# A helical minibinder on a Deinococcus SCP2 domain

Let's begin with the surface that the binder covered. On our target, an SCP2 domain-containing protein from Deinococcus, it was a largely hydrophobic patch formed by two helical stretches and the loops beside them. All the structures and outcomes here were computed predictions, and none was measured in an experiment.

The target sequence: MAESHLGWAAGVSPLPFQNGEELEDLLTRVFQKAADPGPVQGRLALTFAIHAPDAWLRVDGRDGHAASLSRGQSARDASSDLTFAMSGETAHAFWRGELNPVAAITAGKLKLSGPLLRALALAPGLAKVQAAYRAETGGE

The starting binder: SEEERRQRELRYLRKLAINFIDQFVDHLAAMGGEEAARLAIIVKRESRALQEAVKNVDELSRALDRLAANIYKLFTQ

Backbone model:
């Protein structure tokens, strides 16, 4: 059946989350699946601070041995080396690989707090996270 | 060795920084207008000169953050 490309191209699928809890569940699965070594190798803690819906995920690689994940209020309250702030819609497009990060930053859709060079150093792992996100949200 | 690893890391991170600035400059040029294009040329020239002079990752990081701050000043009147 070749018509499936046309079906998905219609773009009628809603976001794969309806609230912050679902988004935090999804992101937890995504980062577990990706197993991106970047935060550990860089000894960095990252926070993704998402709104509409509100969601927080923190990836803590500071000890240099294993990343730990936290979510919700504990992720919101913990300090990090980098914070990426965006809407849920922007987060979806970004992790689907459908959004250019330079364009998102200049348009104000993605806000980075922390040293820009450290954020750029995470680029080698982004493809792993995006692949995991696509696998968790439909894979196509 | 450790020094060889540090130099490989610096070369890699410098390329990432230059690529990011080039994408930013290209985005400015695409916005249109002669002023945006002229600023893009100035920013690209200054960013490359600064990055080529730095000797380690910490200096590169500080230089990139300073350039980003200066870019913001150029766009606020």
């Amino acid at each position: 059946m070749a018509e499936s490309h046309l079906g998905w191209a219609a773009g009628v699928s809603p976001l794969p989350f309806q609230n912050g809890e679902e988004l935090e569940d999804l992101l937890t699965r995504v980062f577990q699946k990706a197993a991106d070594p970047g935060p550990v190798q860089g000894r960095l803690a990252l926070t993704f601070a998402i709104h509409a819906p509100d969601a927080w995920l923190r990836v803590d690689g500071r000890d240099g041995h294993a990343a730990s994940l936290s979510r919700g209020q504990s992720a919101r309250d913990a300090s990090s080396d980098l914070t990426f702030a965006m809407s849920g819609e922007t987060a979806h497009a970004f992790w689907r690989g459908e959004l250019n990060p330079v364009a998102a930053i200049t348009a104000g859709k993605l806000k980075l707090s922390g040293p820009l060079l450290r954020a750029l150093a995470l680029a080698p792992g982004l493809a792993k996270v995006q692949a995991a996100y696509r696998a968790e949200t439909g894979g196509e | 060795s450790e020094e060889e690893r540090r130099q490989r890391e610096l070369r890699y991170l410098r390329k990432l920084a230059i690529n990011f600035i080039d994408q930013f400059v290209d985005h400015l040029a695409a916005m249109g207008g002669e002023e945006a294009a002229r600023l893009a040329i100035i920013v690209k020239r200054e960013s490359r000169a600064l990055q080529e002079a730095v000797k380690n990752v910490d200096e590169l990081s500080r230089a990139l953050d300073r350039l980003a701050a200066n870019i913001y000043k150029l766009f606020t009147q």

One stretch of the target carried V102, A103, I105 and T106, and the other carried L116, L117, L120 and A121. The 77-residue binder met them with helices 1 and 3. A script chose the edits, making each mutant from the best design so far, which I'll call the working design.

## Around target L117

The first mutant carried L60->N, in helix 3, where the leucine had rested against target L117. The edit was predicted to be detrimental to binding. The model could not place this mutant reliably, perhaps because a polar amide made a poor partner for a leucine.

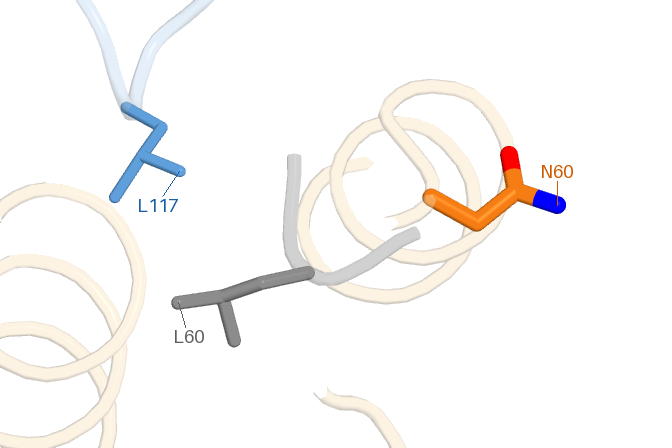
Binder L60->N overlaid on the earlier pose, with the old side chain gray, the new one orange and target L117 blue. Dashes in these pictures mark polar contacts in a single prediction; a bond that most other predictions lack is treated as absent in the text.

L60->V put a smaller hydrophobic residue at that same contact with target L117. The model suggested lower affinity than before. Again the pose was uncertain, so hydrophobic character alone seemed insufficient, and leucine's reach probably mattered.

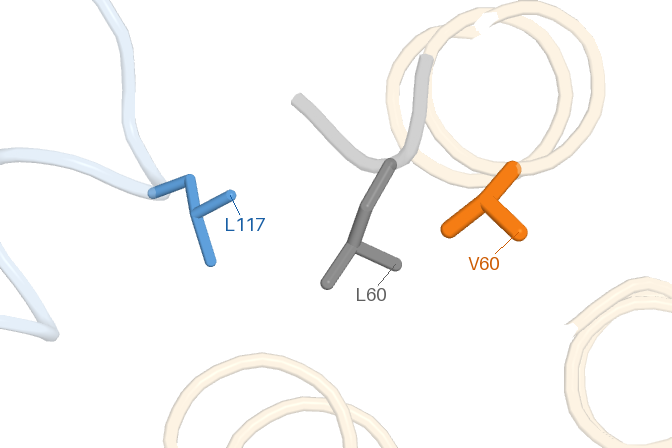
Binder L60->V beside target L117, overlaid on the earlier pose.

In helix 1, L13->I changed a leucine that lay against target L117 and A121. Relative to the working design, the predicted interaction was weaker, and no dependable pose emerged. Isoleucine branches closer to the backbone, which may have spoiled the fit despite its equal size.

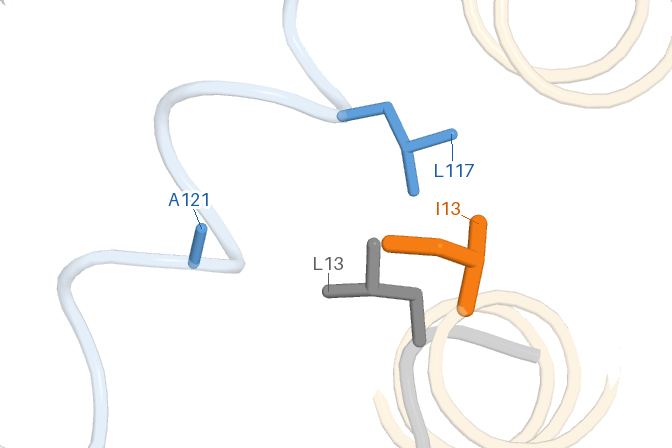
Binder L13->I with target L117 and A121.

## Behind the contact face

S47->A altered a serine in helix 2 that had no consistent contact with the target. Applied to this binder, it was predicted to benefit binding, and the mutant became the working design. Alanine made no steady contact either, so contacts did not explain the gain. Its preference for helices may have steadied the fold.

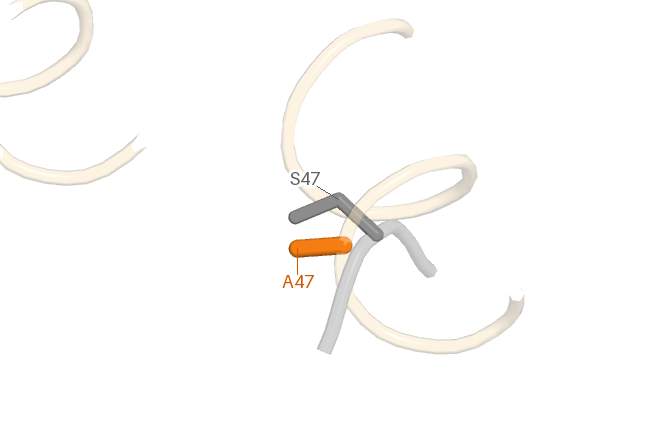
Binder S47->A, with no target residue near enough to be drawn.

## Facing target V102 and T106

H27->N came next, in helix 1. In the working design, the histidine touched target V102, A103 and T106 and hydrogen-bonded to T106. The model suggested higher affinity, and the edit was carried forward. Asparagine lay against target A103 and T106, while binder Q23 gained contact with target V102, and binder F24 with target I105. The smaller side chain may have let its neighbours settle closer.

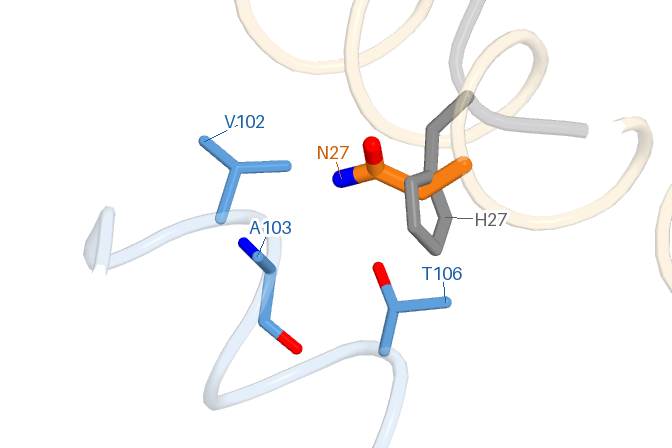
Binder H27->N with target V102, A103 and T106.

Q23->I replaced the glutamine that now touched target V102, a turn earlier on that helix. The computed interaction was far weaker than the working design's, with no trustworthy pose. A rigid, branched side chain possibly fitted poorly where flexible glutamine could adapt.

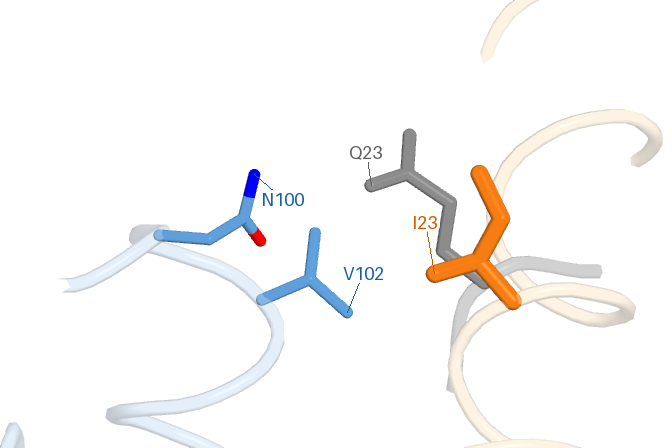
Binder Q23->I near target N100 and V102, overlaid on the earlier pose.

N27->S shortened the residue lying against target A103 and T106. This was predicted to be highly detrimental to binding. The binder's placement became uncertain, and serine may have been too short to preserve those contacts.

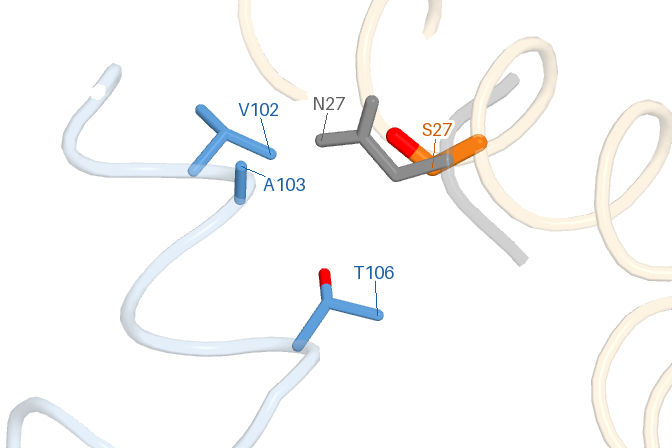
Binder N27->S with target V102, A103 and T106.

## Along the face of helix 1

A17->M lengthened a residue that only grazed target L120. The model put affinity far below its previous level and found no convincing arrangement for the pair. There may have been little spare room around the alanine.

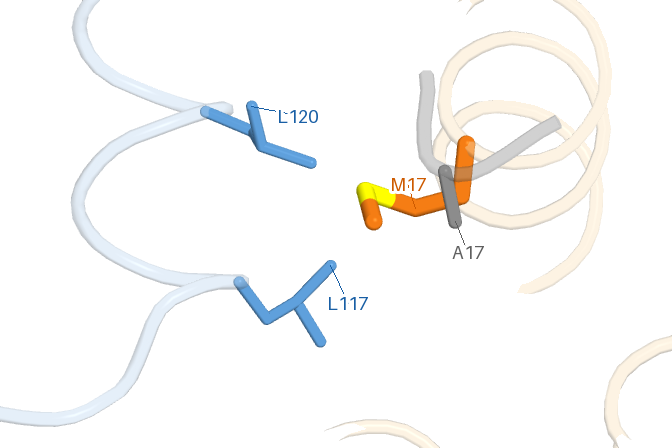
Binder A17->M near target L117 and L120, overlaid on the earlier pose.

N27->Y introduced an aromatic ring where asparagine met target A103 and T106. Compared with the working design, the modelled interaction was much weaker, and the pose was unresolved. Since histidine, serine and tyrosine all fared worse than asparagine, this site seemed to prefer a polar group of intermediate size.

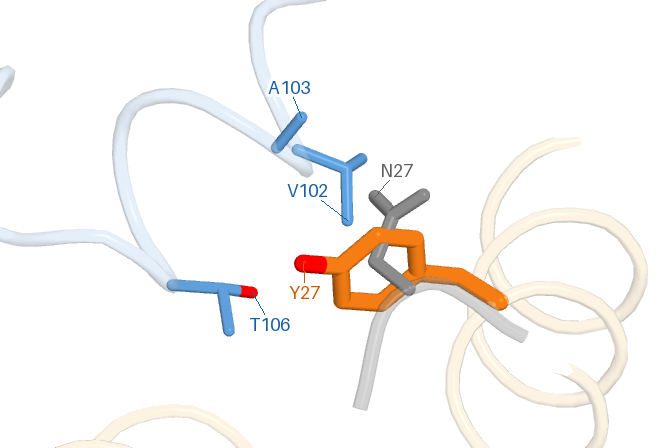
Binder N27->Y with target V102, A103 and T106.

L16->F enlarged a leucine in light contact with target L120 and A121. The edit was predicted to harm binding greatly. No reliable complex emerged, perhaps because a broad, rigid ring could not fit against the target helix.

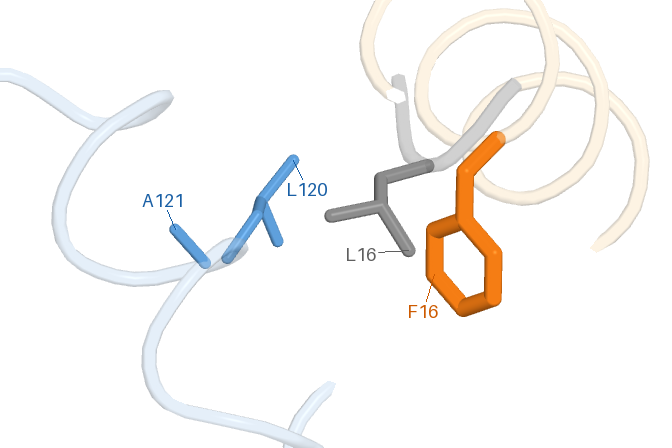
Binder L16->F near target L120 and A121, overlaid on the earlier pose.

Now consider F20->V. This phenylalanine spanned both stretches of the target, touching V102, L116 and L120. The model suggested a large loss of affinity and could not settle on a pose. Valine was probably too short to bridge the patch.

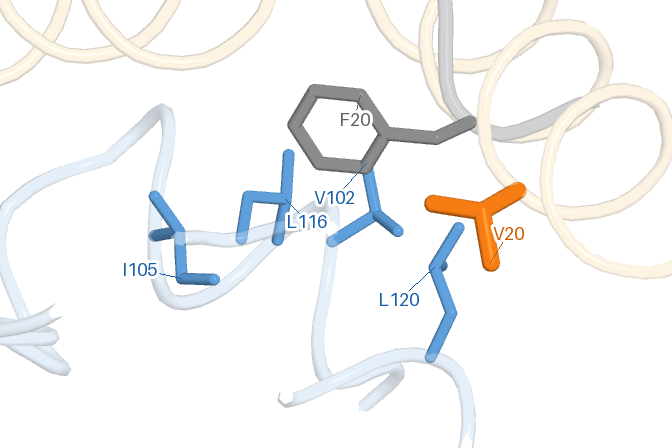
Binder F20->V with target V102, I105, L116 and L120.

A17->W put the largest side chain where alanine had brushed target L120. The predicted interaction was far weaker than in the working design, with no clear placement. Together with the methionine result, this suggested that the position needed to stay small.

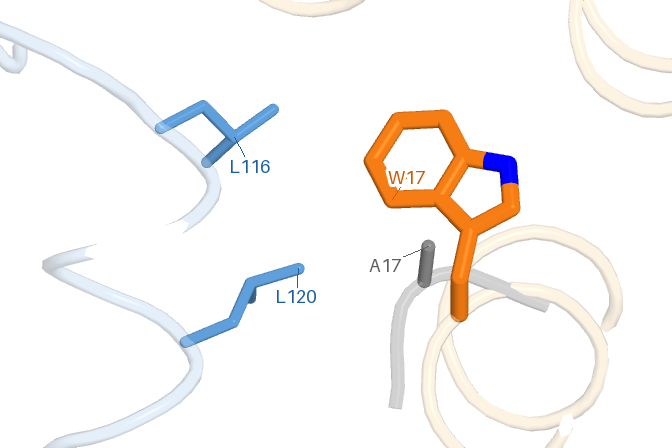
Binder A17->W near target L116 and L120, overlaid on the earlier pose.

F20->G removed the side chain that lay across target V102, L116 and L120. It was predicted to be very damaging to binding, and the complex was poorly defined. Glycine presumably gave up the hydrophobic packing and may also have loosened the helix.

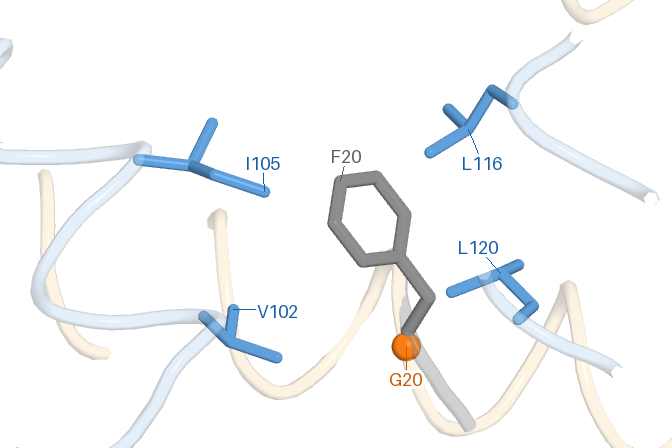
Binder F20->G near target V102, I105, L116 and L120, overlaid on the earlier pose.

F20->R offered those same target residues a long, charged side chain in place of the ring. Modelled affinity fell sharply, and no credible pose was found. Length apparently could not substitute for the ring, and burying a charge among valine and leucines would be costly.

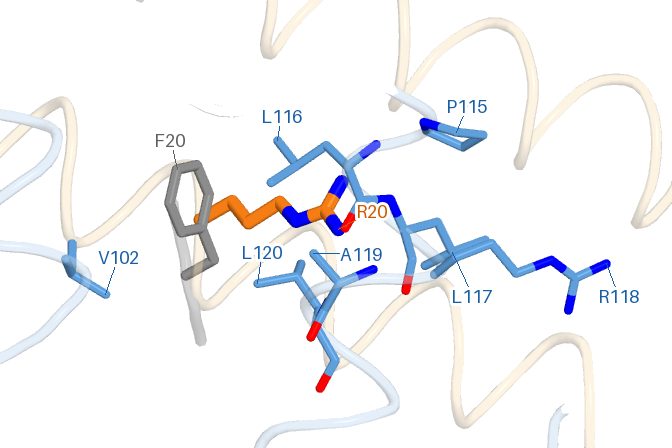
Binder F20->R near target V102 and P115 through L120, overlaid on the earlier pose.

## Beside target L116 and L120

Over in helix 3, A68->G removed a methyl group that just reached target L116. Relative to the working design, the computed interaction became much weaker. Glycine made no lasting contact with the target. So light a touch hardly explained so large a loss, and a less stable helix may have contributed.

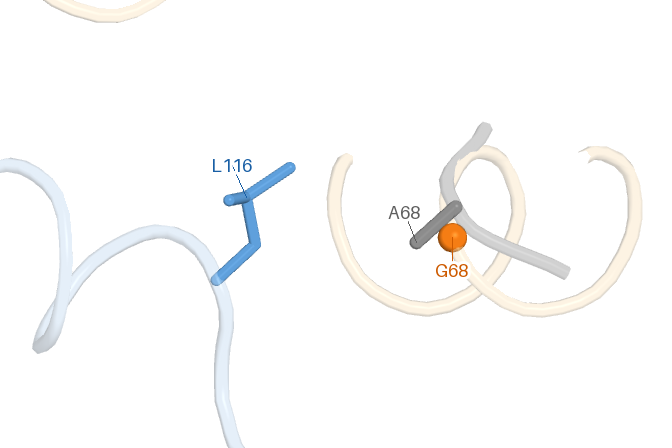
Binder A68->G with target L116.

L16->M exchanged the helix 1 leucine skimming target L120 and A121 for a more flexible residue. The prediction was strongly unfavourable for binding, and the pose was doubtful. With phenylalanine also disfavoured, leucine's compact, branched shape seemed to matter more than its light contacts implied.

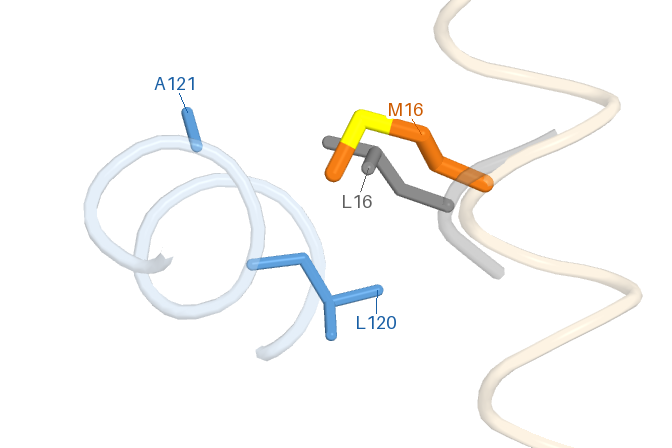
Binder L16->M with target L120 and A121.

## Across the patch toward target T106

F24->Y added a hydroxyl to a helix 1 ring that touched target V102, I105 and T106. The model suggested much higher affinity, and this mutant became the working design. Tyrosine kept only the contact with target T106, and binder F75 lost its own contact with that threonine. The contacts therefore did not explain the improvement, although a more polar ring might have suited a partly exposed position.

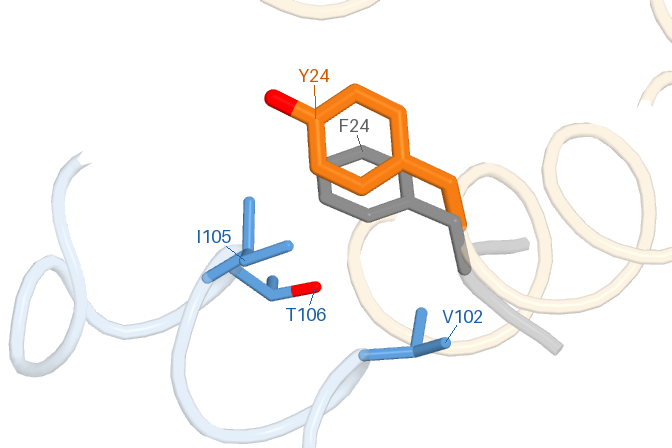
Binder F24->Y with target V102, I105 and T106.

F20->A left a methyl group where the ring had covered target V102, L116 and L120. Against the new working design, the predicted interaction was far weaker, and the binder could not be placed with confidence. As with valine, glycine and arginine, the likely cause was the loss of a broad hydrophobic surface.

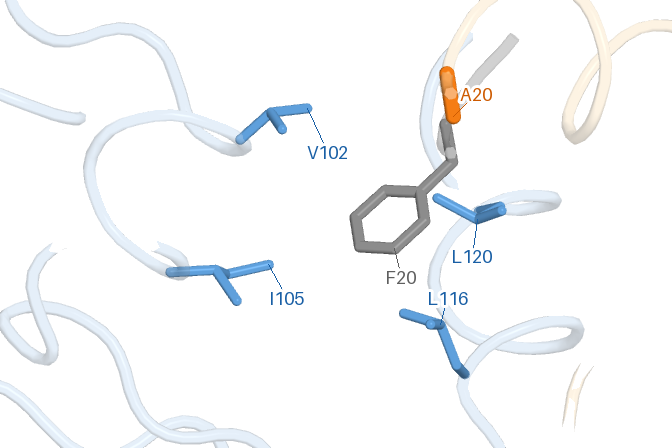
Binder F20->A near target V102, I105, L116 and L120, overlaid on the earlier pose.

M31->S changed a methionine near the end of helix 1 that made only glancing contact with target T106. The edit was predicted to be severely detrimental to binding, and it left no well-defined pose. That slight contact offered little explanation, though methionine may have supported the binder's own packing.

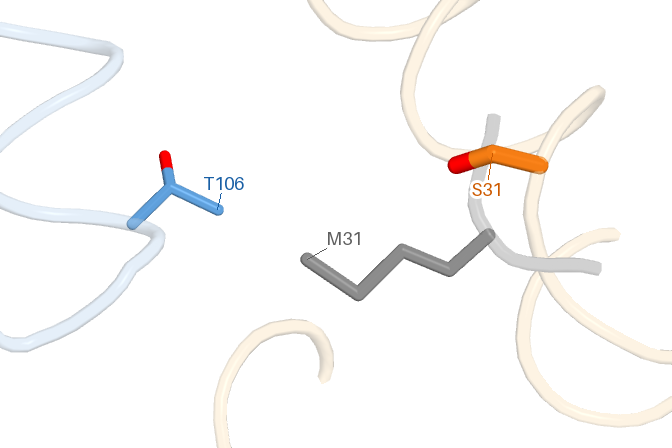
Binder M31->S beside target T106, overlaid on the earlier pose.

## The interface as a whole

The best design combined S47->A, H27->N and F24->Y. It was predicted to bind far better than the starting binder, and its interface was modelled with confidence.

The final sequence: SEEERRQRELRYLRKLAINFIDQYVDNLAAMGGEEAARLAIIVKREARALQEAVKNVDELSRALDRLAANIYKLFTQ

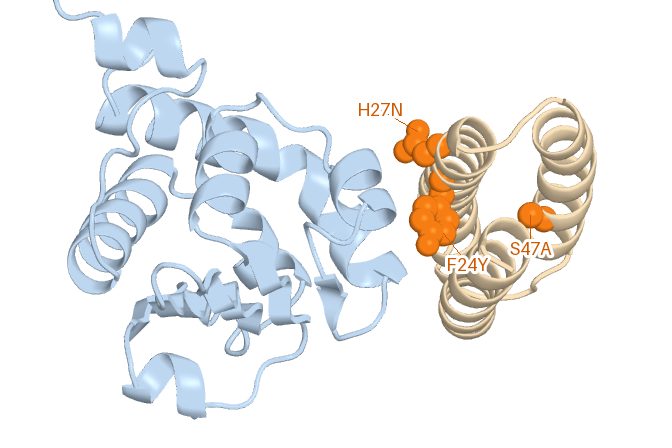
The final complex, with the target pale blue, the binder pale orange and the side chains changed by S47->A, H27->N and F24->Y as orange spheres.

So what did this target want from a binder? At the centre, the predictions favoured a large hydrophobic ring, binder F20, bridging target V102, L116 and L120. Beside it they favoured leucines, with binder L13 and L60 on target L117 and binder L16 on target L120. Binder S61 and L64 also met target L117, L64 reached target L116, and binder D65 hydrogen-bonded to the backbone of target L116, although these three positions were never edited.

Toward target T106, the predictions favoured side chains with some polarity: tyrosine at binder position 24 and asparagine at 27, which hydrogen-bonded to that threonine in the final model. Binder L28 packed there too, and glutamine was preferred to isoleucine at binder position 23, against target V102. In supporting positions on the binder, they favoured alanine at 17, 47 and 68 and methionine at 31.

The changes to avoid in the binder, by these predictions, were shrinking or charging F20, adding bulk at A17, making N27 larger or smaller, trimming M31 to serine and putting glycine into the contact helices. Even swapping an interface leucine for another hydrophobic residue lowered predicted binding wherever it was tried, which suggested that this patch was selective about shape as well as chemistry.